Researcher: The target is a DUF4377 domain-containing protein from Serratia: MSQPVNKDGNHTEVLLVNSALVNCTGVAPMKCMQVRHSAQEPWGLFYTGIEGFTFEPGYNYRLKVQVTQVENPPADASSLRYTLIEQLEKNKA

The starting nanobody, numbered sequentially along its chain: QVQLQESGGGLVQAGGSLRLSCAASGNISSIDYMGWYRQAPGKEREFVAAISNTGNTYYADSVKGRFTISRDNAKNTVYLQMNSLKPEDTAVYYCASGIPRYWGQGTQVTVSS

Co-folded model of the target and the binder:
């Protein structure tokens, strides 16, 4: 679990990634990764990419990521950028 | 950005009850669920409970049957009703969103024996 007391929005997190994309609706219909912070939490839809990470269906992942604040994001874009630091686990589902 | 503000913590005797509140403001349409986490001194922060936008609830095993999470969409507020409190429930309780993850500043809960 990432360090939760970082108040500037720039921090690291561990993300669990489910093995399949699901249909979701961003600006238009799209496919989303399913992501959660721990096994006890619900899956959330992840509408952006993780820089440096290529999703391959059929594998569950545990990723260490850097989370940074995007200054002045476009109105239709995420204010957070996720960048892969390390692929901790990749397990065939 | 989303701001999360906890309230409702305090001192209570074992067997007692408390209700925590977490009010969300800002770009709240961007968050998918809200939940509660807690951290006792010298321990890792642990998941307590979460409620999704569709009303599904999730609980850590250690609190099932004693704690109830609920949501008031009109107030953008999530509640944690904590019953049958035990000294081991003593911790700082944090509200958090799911994806993306935002954190509140925490509220102290102290359960005396």
């Amino acid at each position: 679990m990432s360090q939760p007391v970082n108040k500037d929005g720039n921090h690291t997190e561990v993300l669990l990634v489910n093995s399949a994309l699901v249909n979701c609706t961003g600006v238009a219909p799209m496919k989303c990764m399913q992501v959660r912070h721990s096994a006890q939490e619900p899956w959330g839809l992840f509408y952006t990419g993780i820089e440096g990470f290529t999703f391959e269906p059929g594998y569950n992942y545990r990723l260490k990521v850097q989370v940074t604040q995007v200054e002045n994001p476009p109105a239709d874009a995420s204010s957070l950028r996720y960048t892969l630091i390390e692929q901790l686990e990749k397990n065939k589902a | 950005q989303v701001q999360l503000q906890e309230s409702g913590g305090g001192l209570v005797q074992a067997g007692g009850s408390l209700r925590l509140s977490c009010a969300a403001s800002g770009n709240i349409s961007s968050i998918d669920y809200m939940g509660w986490y807690r951290q006792a001194p010298g321990k890792e922060r642990e998941f307590v409970a979460a409620i999704s936008n569709t009303g599904n609830t999730y609980y850590a095993d250690s609190v099932k049957g004693r704690f109830t999470i609920s949501r008031d969409n009109a107030k953008n507020t999530v509640y944690l009703q904590m019953n049958s409190l035990k000294p081991e429930d003593t911790a700082v309780y944090y509200c958090a969103s799911g994806i993306p993850r935002y954190w509140g500043q925490g509220t102290q809960v102290t359960v005396s024996s």

Modeller: Every structure and change in binding here is a prediction, not a measurement.

Researcher: The first round is R101L. The binder's R101, in CDR3, lies against the target's H37 and forms a salt bridge with its E41. What happens?

Modeller: Predicted affinity falls sharply, and no reliable pose emerges. Leucine cannot pair with a carboxylate, so the lost charge probably matters. The starting design stays the template.

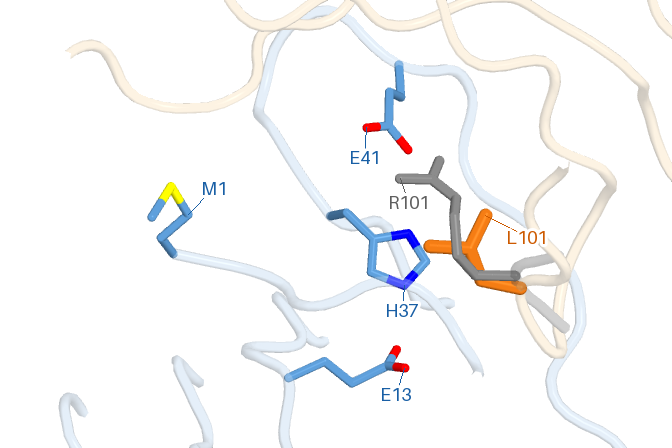
R101L near the target's H37 and E41, with the old side chain gray, the new one orange and target residues blue. Each close-up shows one of several predicted models, with close polar atoms joined by dashes; the text follows the consensus of the predictions, so the two can differ.

Researcher: What about Y58F in CDR2, where the tyrosine rests on the target's P42?

Modeller: Predicted binding is essentially unchanged, and the template stands. Phenylalanine rests on P42 too, suggesting that the hydroxyl adds little.

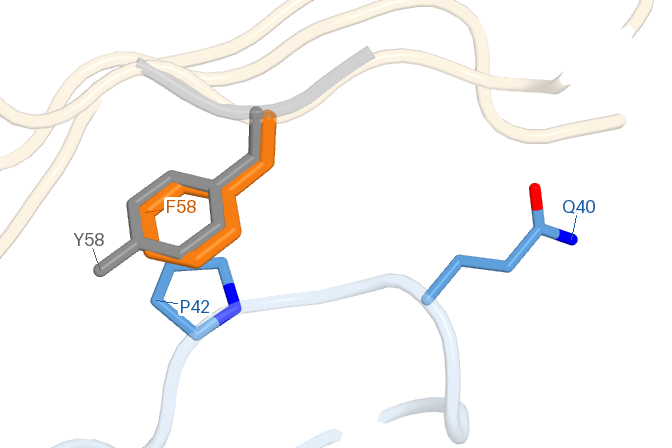
Y58F with the target's Q40 and P42.

Researcher: And D32Y? This CDR1 aspartate only grazes the target's G44 and L45.

Modeller: That variant is expected to be a much weaker binder, with no dependable placement, so it is dropped. The old contacts are too faint to explain this, though a bulky ring may not fit here.

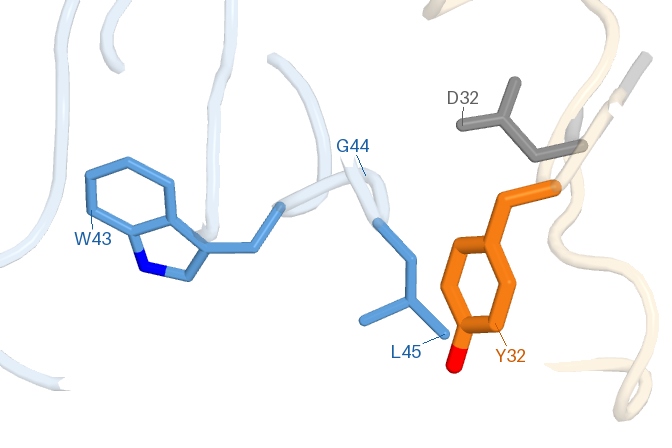
D32Y with the target's W43, G44 and L45.

Researcher: R101H puts histidine in place of the arginine that meets the target's H37 and E41. How does it fare?

Modeller: It comes out far behind in the prediction, and its pose is uncertain. Histidine is shorter and mostly neutral, probably a poor partner for E41. Arginine stays.

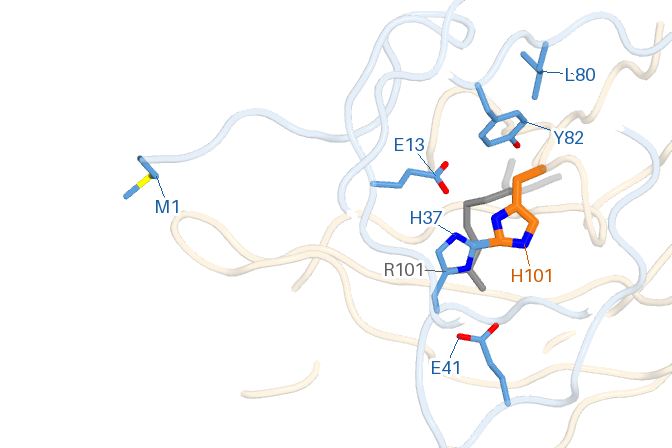
R101H with the target's E13, H37 and E41.

Researcher: And R101S, replacing those same contacts with a small polar side chain?

Modeller: Predicted affinity decreases, though less severely. The binder shifts, and serine hydrogen-bonds to the target's E13 and H37, with a backbone bond to Y82. The binder's Y37 gains a hydrogen bond to the target's H37, while its Y102 bonds to S79 and leans on L80. These may partly offset the missing salt bridge, but the template keeps arginine.

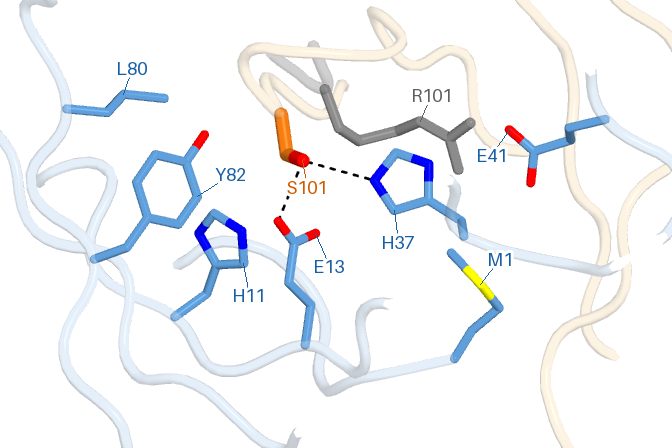
R101S with the target's E13, H37, E41 and Y82.

Researcher: What does I99L do? The isoleucine, in CDR3, sits against the target's H37 and F46.

Modeller: It is predicted to diminish binding and is not kept. Leucine touches both residues and adds the target's V35 and G44, so the contacts don't explain the decline. Touching more residues need not mean fitting better.

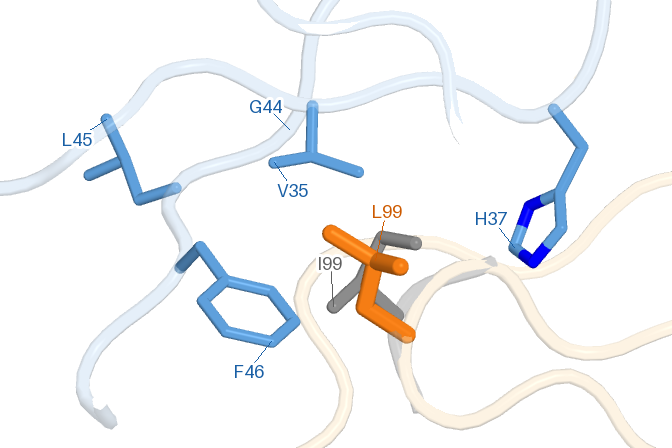
I99L with the target's V35, H37, G44 and F46.

Researcher: Next is Y33R in CDR1. The tyrosine hydrogen-bonds to the target's E41 and lies on P42.

Modeller: Predicted affinity rises, and Y33R enters the template. Arginine still lies on P42 but now hydrogen-bonds to its backbone, while the binder's I99 trades the target's H37 for G44. A long, flexible hydrogen-bond donor seems to suit the backbone carbonyls of this loop.

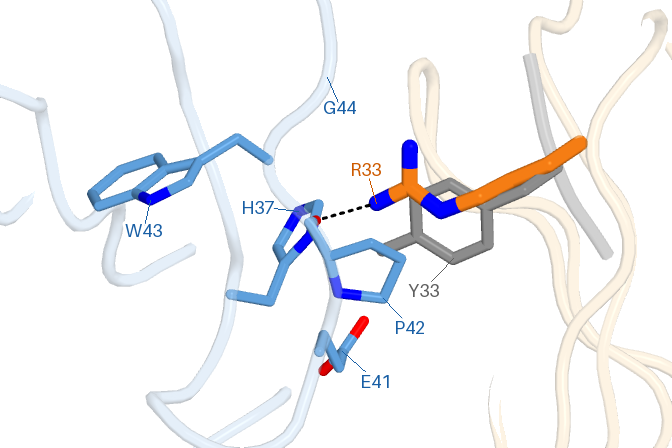
Y33R with the target's E41, P42, W43 and G44.

Researcher: What about Y58R, replacing the binder's ring on the target's P42?

Modeller: Predicted affinity falls steeply, with no trustworthy pose, and tyrosine stays. Aromatic faces stack well on proline, and arginine probably cannot supply the same support.

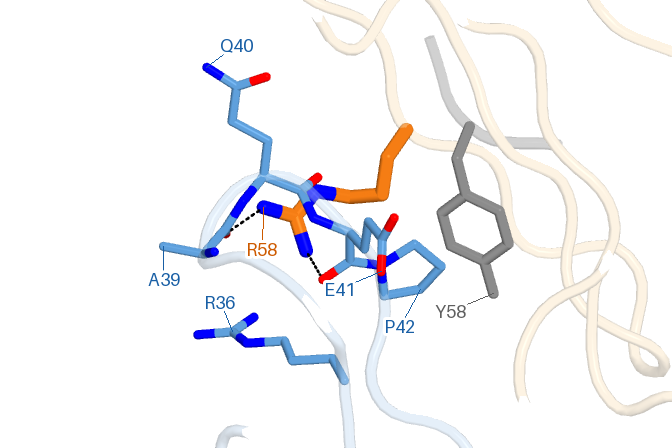
Y58R with the target's Q40, E41 and P42.

Researcher: R33A shortens the side chain that touches the target's P42 and bonds to its backbone. What follows?

Modeller: A much weaker binder is expected. Alanine makes no lasting contact with the target, and the binder's I99 loses the target's F46. R33 remains, apparently helping to seat CDR3 as well as making its own bond.

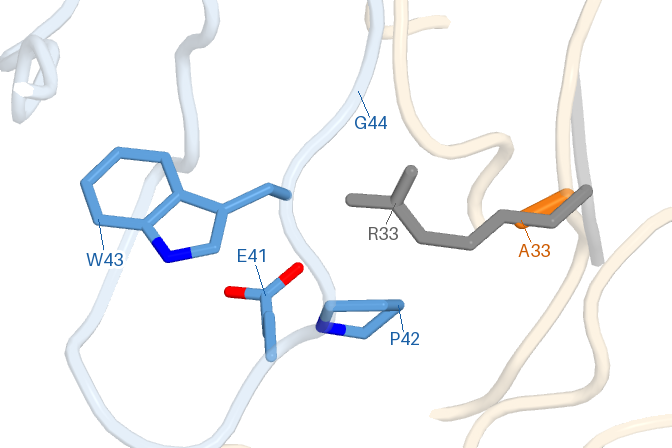
R33A with the target's P42, W43 and G44.

Researcher: And I99W? In this template, the isoleucine meets the target's V35, G44 and F46.

Modeller: The variant comes out ahead in the prediction and becomes the template. The pose shifts, and tryptophan covers the target's L15, V35, R36, H37, G44 and F46, with a backbone-to-backbone hydrogen bond to Y47. The binder's D32, Y37 and P100 gain contact with the target's Y47, H37 and T48, respectively. The broad indole probably fills this largely hydrophobic patch better than an aliphatic side chain.

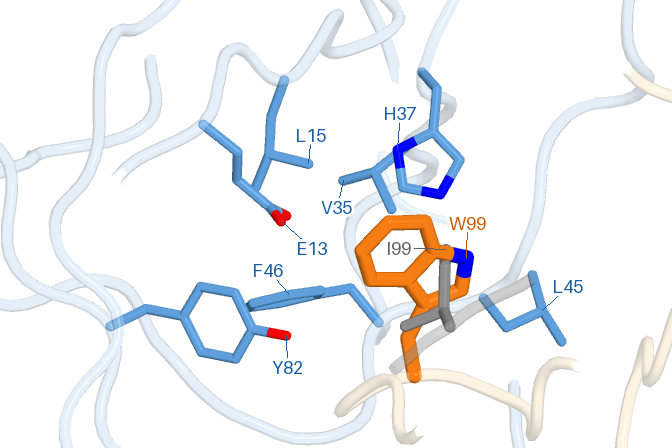
I99W with the target's L15, V35, H37 and F46.

Researcher: Y58W enlarges the ring resting on the target's P42. Does that matter?

Modeller: Predicted affinity holds about level, so the template keeps tyrosine. Tryptophan likewise rests on P42, which seems to need an aromatic partner without rewarding a bigger one.

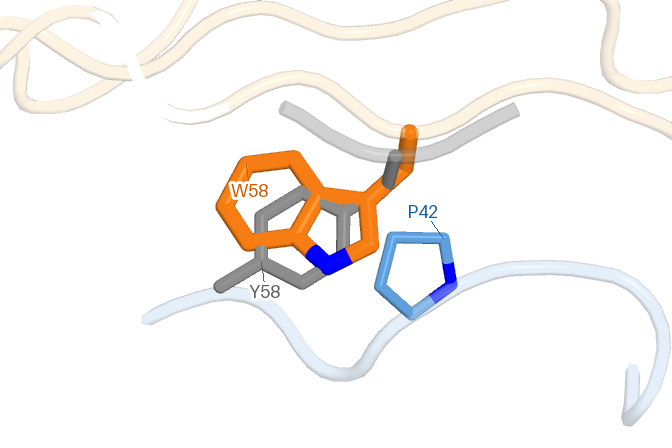
Y58W with the target's P42.

Researcher: How about A50N in CDR2, where alanine now just brushes the target's P42?

Modeller: It is predicted to diminish binding greatly and is set aside. Asparagine presses against P42, and the binder's P100 loses the target's S78. A larger, polar group may crowd the proline and disturb the fit farther away.

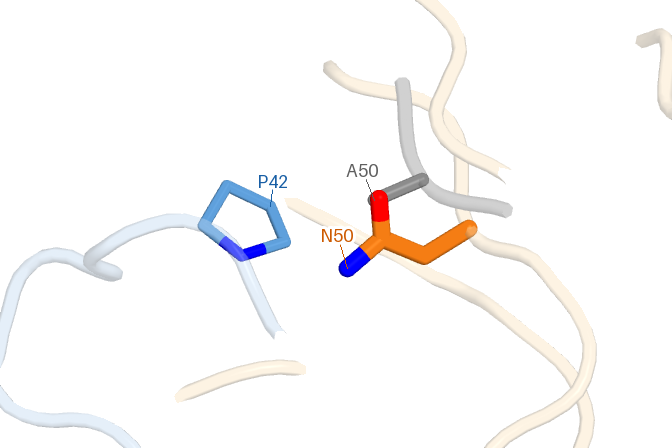
A50N with the target's P42.

Researcher: Then P100S. This CDR3 proline nestles against the target's T48, S78 and L80.

Modeller: Predicted affinity decreases drastically, and the binder finds no convincing position. Proline offers a nonpolar surface and restrains the loop, and serine presumably sacrifices both. P100 stays.

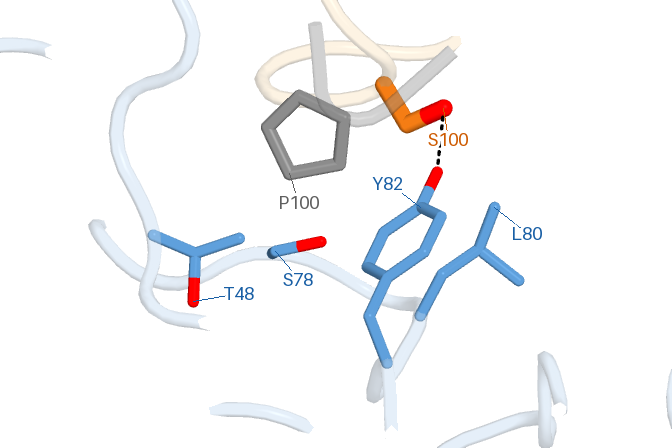
P100S with the target's T48, S78, L80 and Y82.

Researcher: What of W99R? The tryptophan spans the target's L15, V35, R36, H37, G44 and F46, and its backbone bonds to Y47.

Modeller: That comes out far behind in the prediction, without a credible pose. Arginine is large too, but it lacks the broad ring and would probably bury a charge among nonpolar groups. Tryptophan is retained.

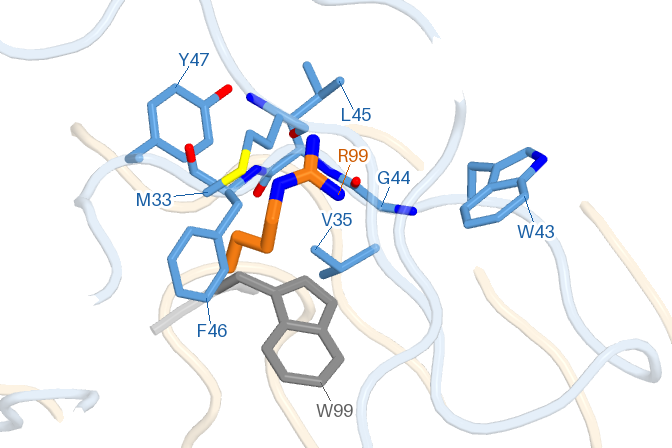
W99R laid onto the earlier design's pose, with the target's V35, G44, F46 and Y47.

Researcher: And T54D, at a CDR2 threonine with no consistent target contact?

Modeller: It is predicted to boost binding and joins the template. Aspartate makes no consistent contact either. The binder's framework residue E44 newly touches the target's M1, but that offers no clear explanation for the gain.

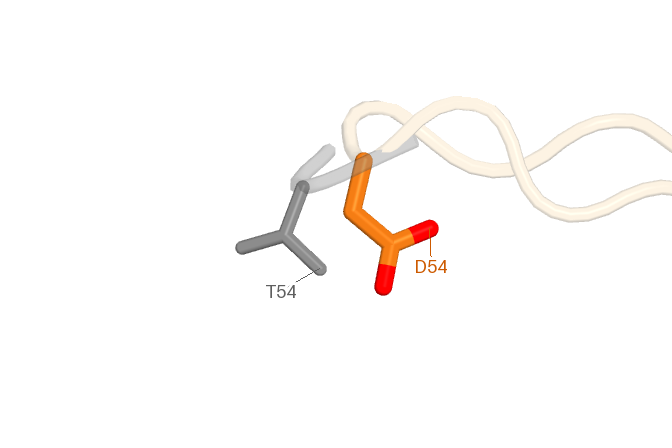
T54D, with no target residue close enough to be drawn.

Researcher: What does W99I do in this template? Tryptophan now reaches the target's E13, L15, V35, H37, G44, L45, F46 and Y82, with the backbone bond to Y47.

Modeller: Predicted affinity falls a long way. The pose moves, and isoleucine touches only V35 and G44. The binder's D32 loses the target's Y47, and its Q1 loses S79. Its R33 and F47 pick up the target's P42 and Q40, and R101 regains the salt bridge to E41, but these apparently cannot replace the indole. W99 stays.

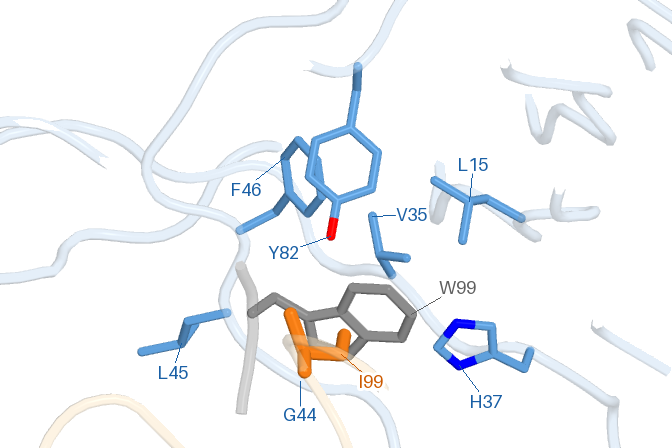
W99I with the target's L15, V35, G44 and F46.

Researcher: And R33Y? The binder's arginine now hydrogen-bonds to the backbone of the target's W43.

Modeller: This is expected to be a far weaker binder, so arginine stays. Tyrosine simply lies on the target's P42. The binder's F47, Y94 and P100 gain the target's Q40, V5 and Y82, respectively. However, its W99 loses Y82 and the backbone bond to Y47, and its D32 no longer lies against Y47. R33 therefore seems to help hold W99 in place.

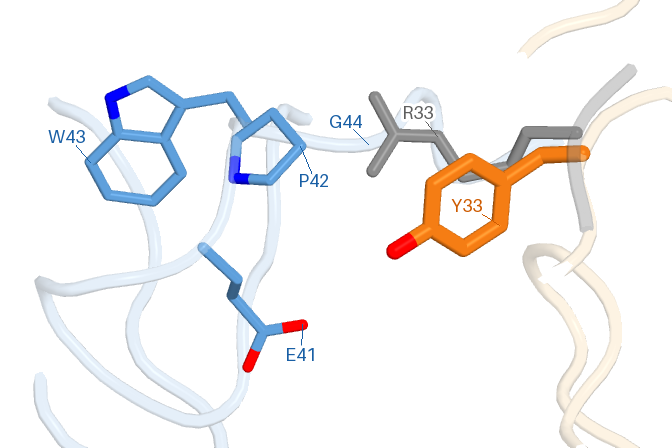
R33Y with the target's E41, P42, W43 and G44.

Researcher: Which design is best overall?

Modeller: Y33R+T54D+I99W, which has a confidently modelled interface and far higher predicted affinity than the start: QVQLQESGGGLVQAGGSLRLSCAASGNISSIDRMGWYRQAPGKEREFVAAISNDGNTYYADSVKGRFTISRDNAKNTVYLQMNSLKPEDTAVYYCASGWPRYWGQGTQVTVSS

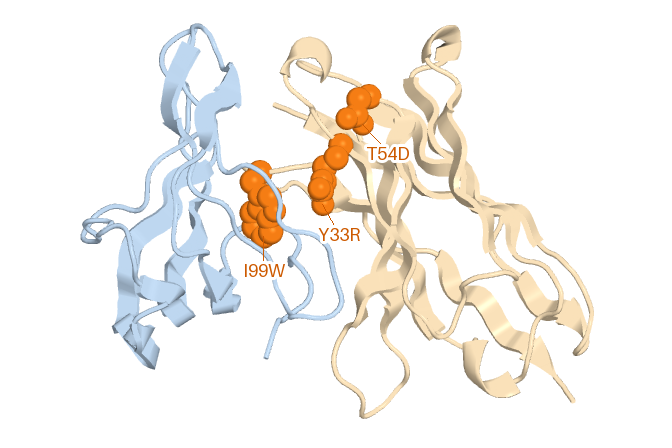
The whole final complex, with the target pale blue, the binder pale orange and side chains that differ from the start as orange spheres.

Researcher: So what does this target want from a binder?

Modeller: The predictions favor tryptophan at binder position 99, spread over the target's L15, V35, H37 and F46, with proline at 100 against the target's T48, S78 and L80. They favor arginine at 33, bonding to the backbone of the target's P42–W43 loop, and an aromatic ring at 58 on P42. Arginine is also preferred at 101, though its alternatives are compared only in the starting design. In the final one it hydrogen-bonds to the target's H37 and, through the backbone, Y82, rather than pairing with E41.

Around this core, the predictions favor keeping a small alanine at binder position 50 and aspartate at 32, which ends up bonded to the target's Y47. Aspartate at 54 helps for unclear reasons. They argue against aliphatic side chains at 99, arginine at 58 or 99, alanine or tyrosine at 33, added bulk at 32 or 50, and giving up P100 or R101.